The target was an NADPH-dependent FMN reductase-like domain-containing protein from Actinomycetes.

Target sequence: MSHYVILLGSLRADSTNRQLAEAFAGTLPDGDDAAIFEPLREVPFYDEDLDVTGHEPGAARQLRATVAAADAVVIVTPEHNHTAPAVIINAIEWLARPRGKSALLRKPVLMLGATPGPRAVAGAIAVLREALAAAHADVVATDYTWGDVYHVLDGRHPGEVDEIVGVLHKARTELEAIVADRPEASPE

Starting minibinder sequence: SLRRRYRKVIAFLSEGALGDLEPEEYAEEAYEEAKVVAKILGIFDEELLKEVVEEAVEEFKKEKEEQ

All structures and outcomes came from computation, and none was measured in an experiment.

The first variant changed the binder's lysine 8 to asparagine and glutamate 33 to tryptophan. It ranked lower than the starting design, which remained the baseline. Each replacement removed a charge, one from the first helix and one from the second, but neither design could be placed reliably on the target, so no contact explained the decline.

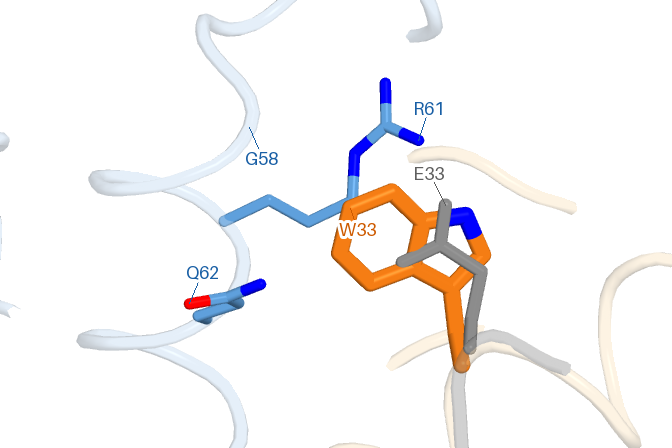
Glutamate 33 to tryptophan, with the old side chain in gray, the new one in orange and target residues Gly58, Arg61 and Gln62 in blue. These views use one predicted model apiece and draw its polar contacts as dashes; the discussion ignores those that don't recur across predictions.

Changing arginine 5 to leucine was predicted to be harmful. A long, positive side chain in the first helix gave way to a shorter hydrophobic one. The binding geometry was uncertain both before and after, leaving the cause unknown, and the baseline kept its arginine.

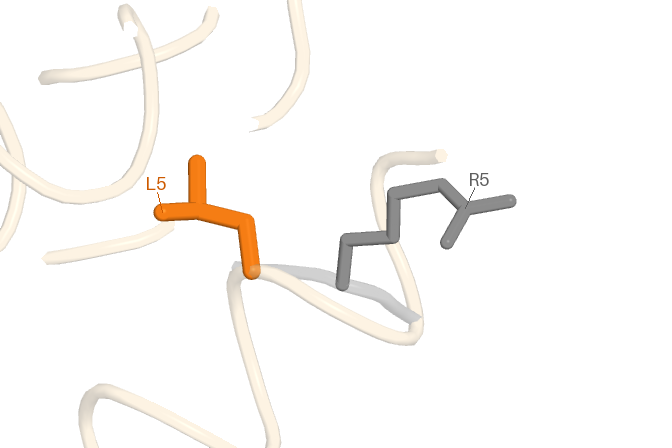
Arginine 5 to leucine, with the old binder laid onto the new pose and no target residue near enough to draw.

The next variant combined lysine 8 to arginine with glutamate 33 to arginine, and its predicted affinity was lower. The pair preserved the positive charge at position 8 and reversed the charge at position 33. Without a dependable model of the complex, the loss could not be traced to either, and both were dropped.

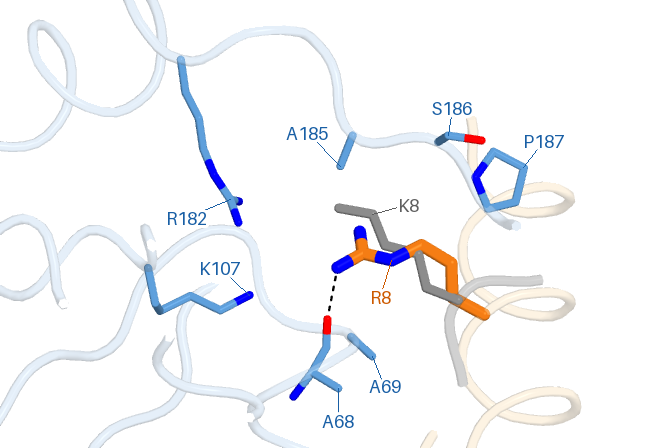
Lysine 8 to arginine, shown with target residues including Ala68, Ala69, Lys107 and Arg182.

With arginine 4 to glutamate, predicted binding was essentially unchanged. Reversing this charge near the start of the first helix left the binder's position unresolved, and the replacement was not kept.

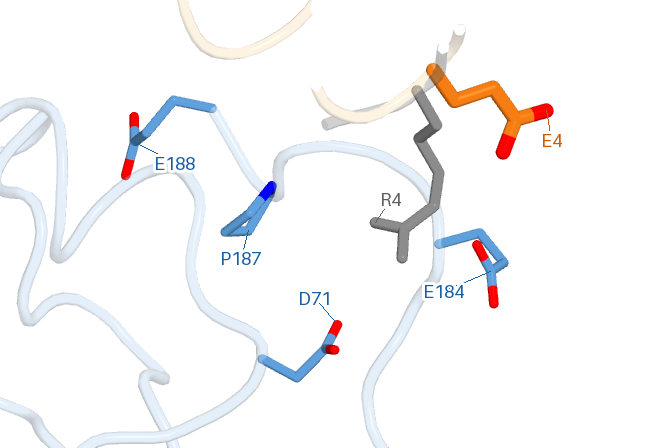
Arginine 4 to glutamate, shown with the target's Asp71, Glu184, Pro187 and Glu188.

Alanine 17 to isoleucine and aspartate 20 to proline were together predicted to be harmless, though no better than the baseline. They added hydrophobic bulk and a backbone constraint late in the first helix, yet no clear binding mode emerged. Neither was carried forward.

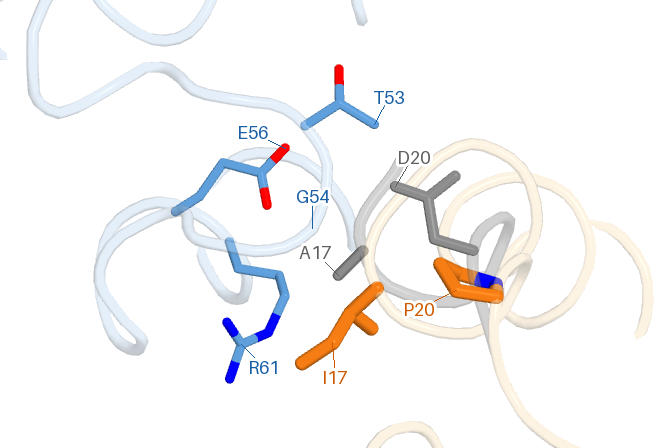
Alanine 17 to isoleucine and aspartate 20 to proline, with the target's Thr53, Gly54, Glu56 and Arg61.

A variant changing valine 36 to glutamate ranked about level with the baseline. Glutamate generally suits a helix better than the branched valine does, but the placement remained uncertain, and the binder kept Val36.

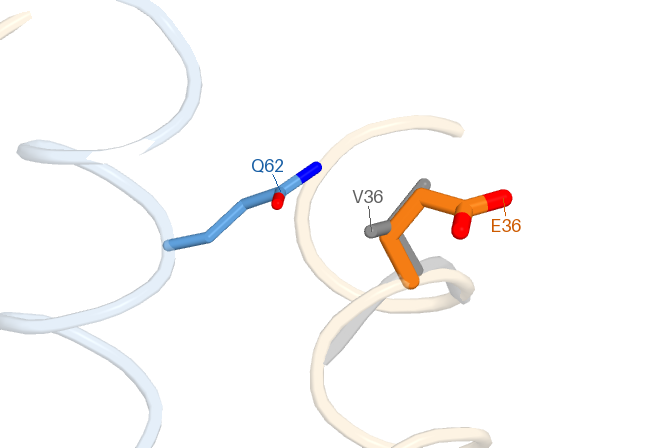
Valine 36 to glutamate, shown with the target's Gln62.

Valine 37 to phenylalanine, paired with isoleucine 40 to phenylalanine, was predicted to weaken binding. The replacements put two large aromatic rings about one turn apart on the second helix. They may have been too bulky for that face, but there was no trustworthy complex in which to check the idea. The baseline stayed as it was.

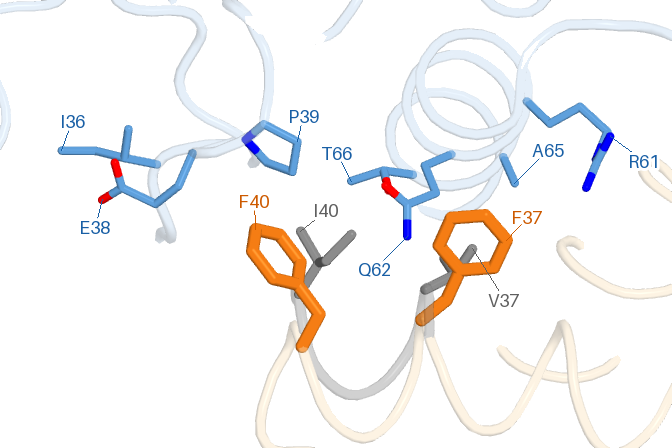
Valine 37 to phenylalanine and isoleucine 40 to phenylalanine, with target residues including Pro39, Gln62, Ala65 and Thr66.

Changing serine 1 to aspartate along with aspartate 20 to leucine left predicted affinity about the same. This variant could be placed on the target: the binder's Leu20 rested against Thr53 in a target loop, while the binder's Asp1 made no lasting contact. A leucine touching that loop apparently offered too little to matter, and the starting design remained the baseline.

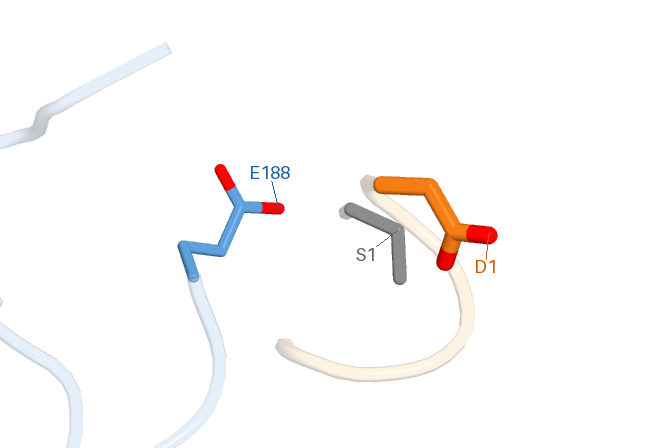
Serine 1 to aspartate, shown with the target's Glu188.

Leucine 41 to methionine was predicted to strengthen binding greatly. With leucine at this position in the second helix, the baseline had no settled place on the target. In the variant, Met41 packed against His3 on a target strand and against Thr66 and Ala69 on a target helix. Leucine and methionine are both hydrophobic and similar in volume, but leucine ends in a fork, whereas methionine is longer, unbranched and more flexible. That slender shape probably let it settle between the strand and the helix in a way that leucine could not. Because nothing else had changed, the gain belonged to this replacement, and the variant became the baseline.

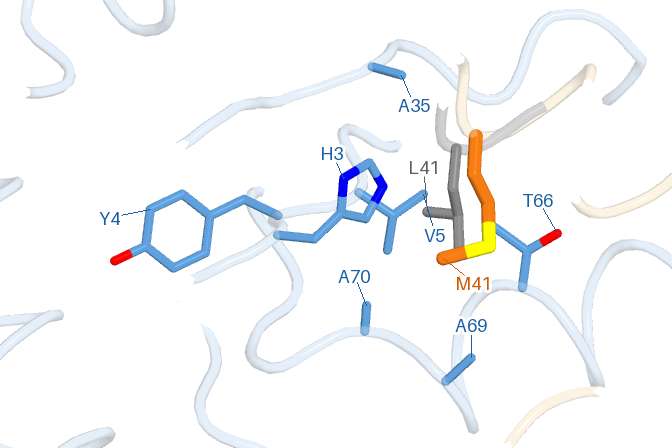
Leucine 41 to methionine, with target residues including His3, Ala35, Thr66 and Ala69.

On that background, phenylalanine 12 to serine and glutamate 28 to lysine were made together, and predicted binding improved. The binder's Phe12 had lain across Arg64, Ala65 and Ala68 of the target helix, whereas the much smaller Ser12 touched only Ala65. Position 28, in the second helix, made no consistent contact with the target as either glutamate or lysine. Elsewhere, the binder's Ala17 gained a backbone hydrogen bond to the target's Glu56 and packing against the target's Arg61, while the binder's Arg4 and Lys8 lost their salt bridges to the target's Glu184.

Removing the ring may have let the first helix lie more comfortably against the target, although Lys28 could also have contributed through the binder's overall charge or stability. Neither replacement was tested alone, and both passed into the new baseline.

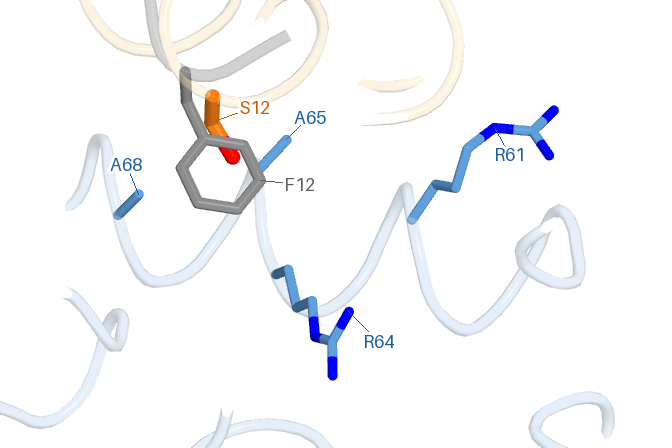
Phenylalanine 12 to serine, shown with the target's Arg61, Arg64, Ala65 and Ala68.

A variant combining arginine 5 to leucine with alanine 38 to leucine ranked higher. The binder's Arg5 had been hydrogen-bonded to the target backbone at Met1 and Ala69, had packed against the target's His3 and Ala69, and had formed a salt bridge with its Asp71. Leu5 kept only the packing against His3, and position 38 had no regular contact with the target before or after. The binder's Arg4 took up a hydrogen bond to the backbone of Met1, Ala17 gave up its recently gained contacts, and Met41 no longer touched the target's Ala69.

The contacts alone did not explain the gain. Leu38 might have firmed up the binder's own fold, and Leu5 might have suited the surroundings of Met41, since both met the target's His3. Arginine 5 to leucine had been predicted to be harmful in the starting design, so either its effect depended on the background or Leu38 outweighed it. Both replacements were carried forward.

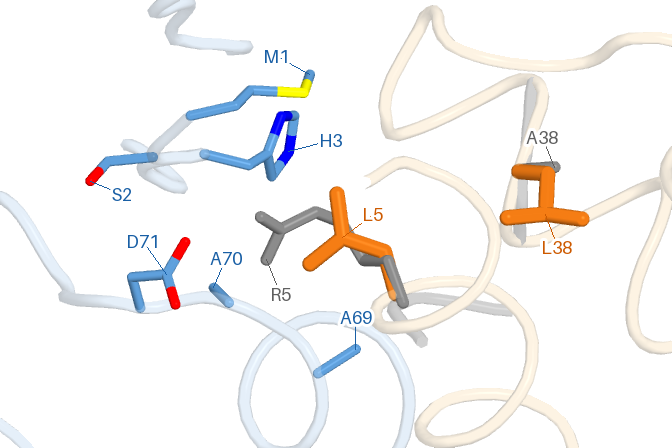
Arginine 5 to leucine and alanine 38 to leucine, with target residues including Met1, His3, Ala69 and Asp71.

When glutamate 33 to methionine was combined with isoleucine 43 to serine, predicted binding was reduced. The binder's Glu33 had formed a salt bridge with the target's Arg61, and Met33 could only lie against that arginine. Position 43, in a binder loop, merely grazed the target's His3 and Asp33 with either side chain. New packing appeared between the binder's Leu5, Leu13 and Met41 and the target's Ala69, Arg61 and Ala70, respectively, but Met41 lost its contact with His3. The added packing apparently did not make up for the lost charge pair and the shift at Met41, though the serine may have shared the blame. The baseline retained Glu33 and Ile43.

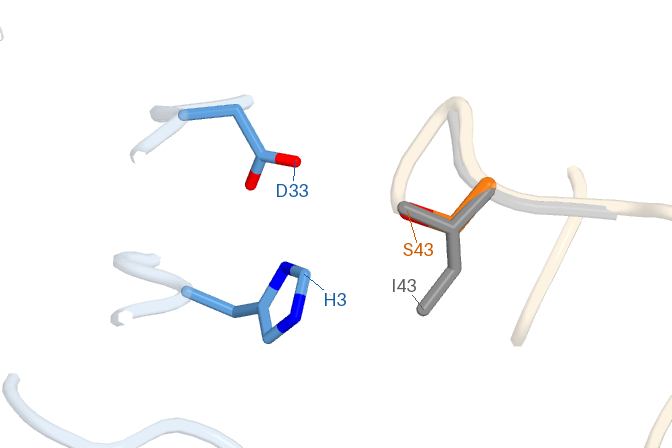
Isoleucine 43 to serine, shown with the target's His3 and Asp33.

Leucine 2 to methionine together with methionine 41 to phenylalanine gave a much lower predicted affinity. The binder's Leu2 had rested on the target's Met1, a contact that Met2 did not maintain. Phe41 still met the target's His3 and Thr66 and also reached Ala69 and Ala70. The binder's Leu5 gained packing with Ala69, and its Lys8 gained a hydrogen bond to the backbone of that residue and a salt bridge to the target's Asp71. However, the binder's Ile40 came away from the target's Gln62. A rigid ring may have propped up the second helix even while touching more of the target, but its effect could not be separated from the loss at position 2. Neither replacement was kept.

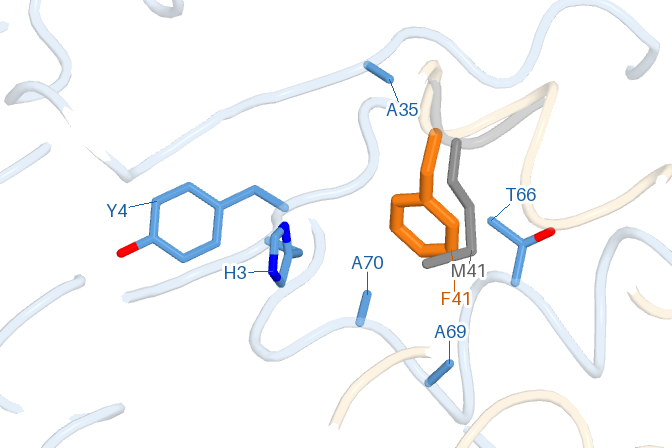
Methionine 41 to phenylalanine, with target residues including His3, Thr66, Ala69 and Ala70.

Changing leucine 5 to serine and methionine 41 to glutamate was predicted to be very harmful. In the baseline, both hydrophobic side chains lay against the target's His3, and Met41 also met Thr66. With a small polar residue and a charged one in their places, the binder no longer had a reliable position. Burying a carboxylate means stripping away its water, a cost that this patch probably could not repay, and the shorter side chain at position 5 may have added to the loss. The variant was set aside.

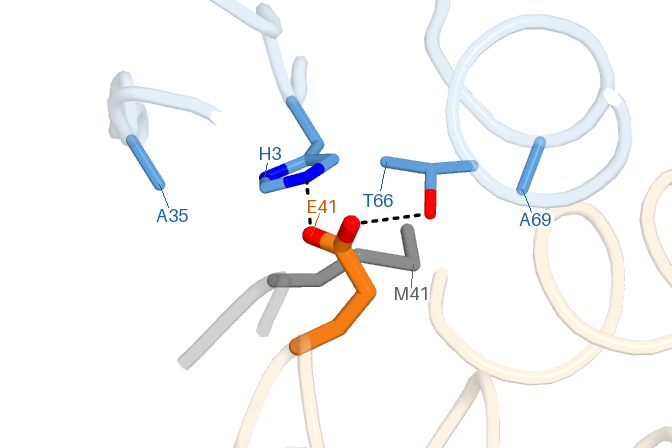
Methionine 41 to glutamate, shown with the target's His3, Ala35, Thr66 and Ala69.

Methionine 41 to arginine, made alone, ranked far lower than the baseline. The packing against the target's His3 and Thr66 gave way to an uncertain binding mode. Arginine is long and flexible like methionine, but it ends in a broad, charged group. The result suggested that reach was not enough and that the site also favored a narrow, nonpolar tip. Met41 stayed.

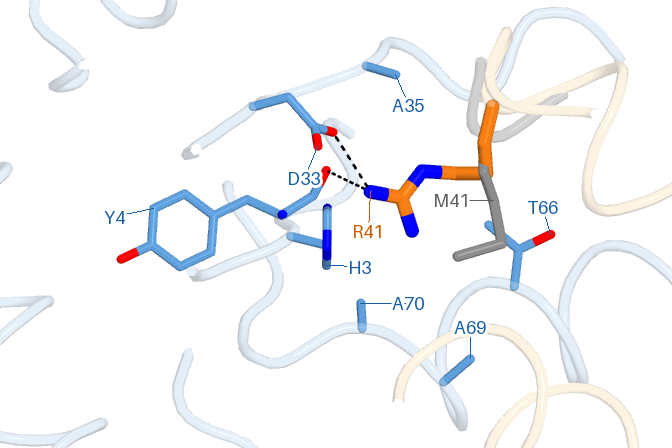
Methionine 41 to arginine, with target residues including His3, Asp33, Thr66 and Ala69.

The best design overall carried arginine 5 to leucine, phenylalanine 12 to serine, glutamate 28 to lysine, alanine 38 to leucine and leucine 41 to methionine. It ranked far higher than the starting design, and its interface was predicted with confidence.

Final minibinder sequence: SLRRLYRKVIASLSEGALGDLEPEEYAKEAYEEAKVVLKIMGIFDEELLKEVVEEAVEEFKKEKEEQ

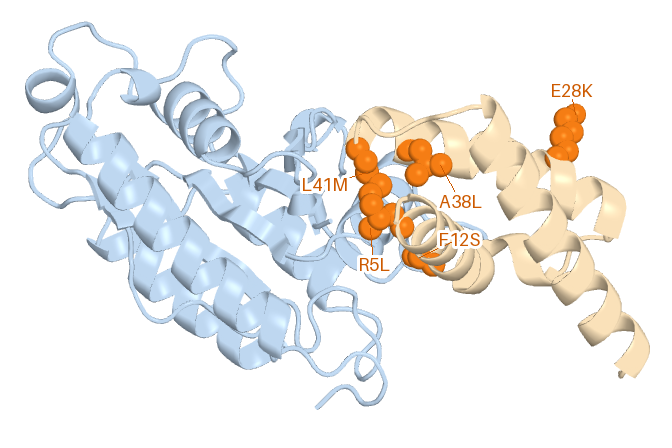
The whole final complex, with the target in pale blue, the binder in pale orange and the side chains that differ from the start as orange spheres.

Taken together, the predictions favored a binder that laid two helices against the helical stretch of the target from Arg61 to Ala69 and the neighboring strand at His3. Binder position 41 mattered most clearly, and it was best served by a slender, flexible, uncharged methionine against His3 and Thr66. Aliphatic side chains surrounded it in the final model. On the second helix, Val36, Val37 and Ile40 gathered around the target's Gln62, with Val37 also meeting Ala65 and Thr66, and Ile40 reaching Phe37 and Pro39. On the first helix, Leu2, Leu5 and Ala17 touched the target's Met1, His3 and Gly54, respectively, while Leu13 and the small Ser12 met Ala65. Ser12 and Leu5 were favored only in company with Lys28 and Leu38, which made no steady contact with the target, so their separate contributions remained unknown.

Around that packing, the predictions favored complementary charges, notably a glutamate at binder position 33 facing the target's Arg61. Every variant that replaced it ranked lower, although each also carried another replacement. The binder's Arg4 paired with the target's Asp71 and bonded to the backbone of Met1. Its Lys8 rested on the target's Ala69 and was again paired with Glu184 in the final model, though close to the like charge of Arg182. The predictions argued most strongly against a charge or the branched leucine at position 41 and, less certainly because the replacements came in pairs, against aromatic bulk at positions 37, 40 and 41.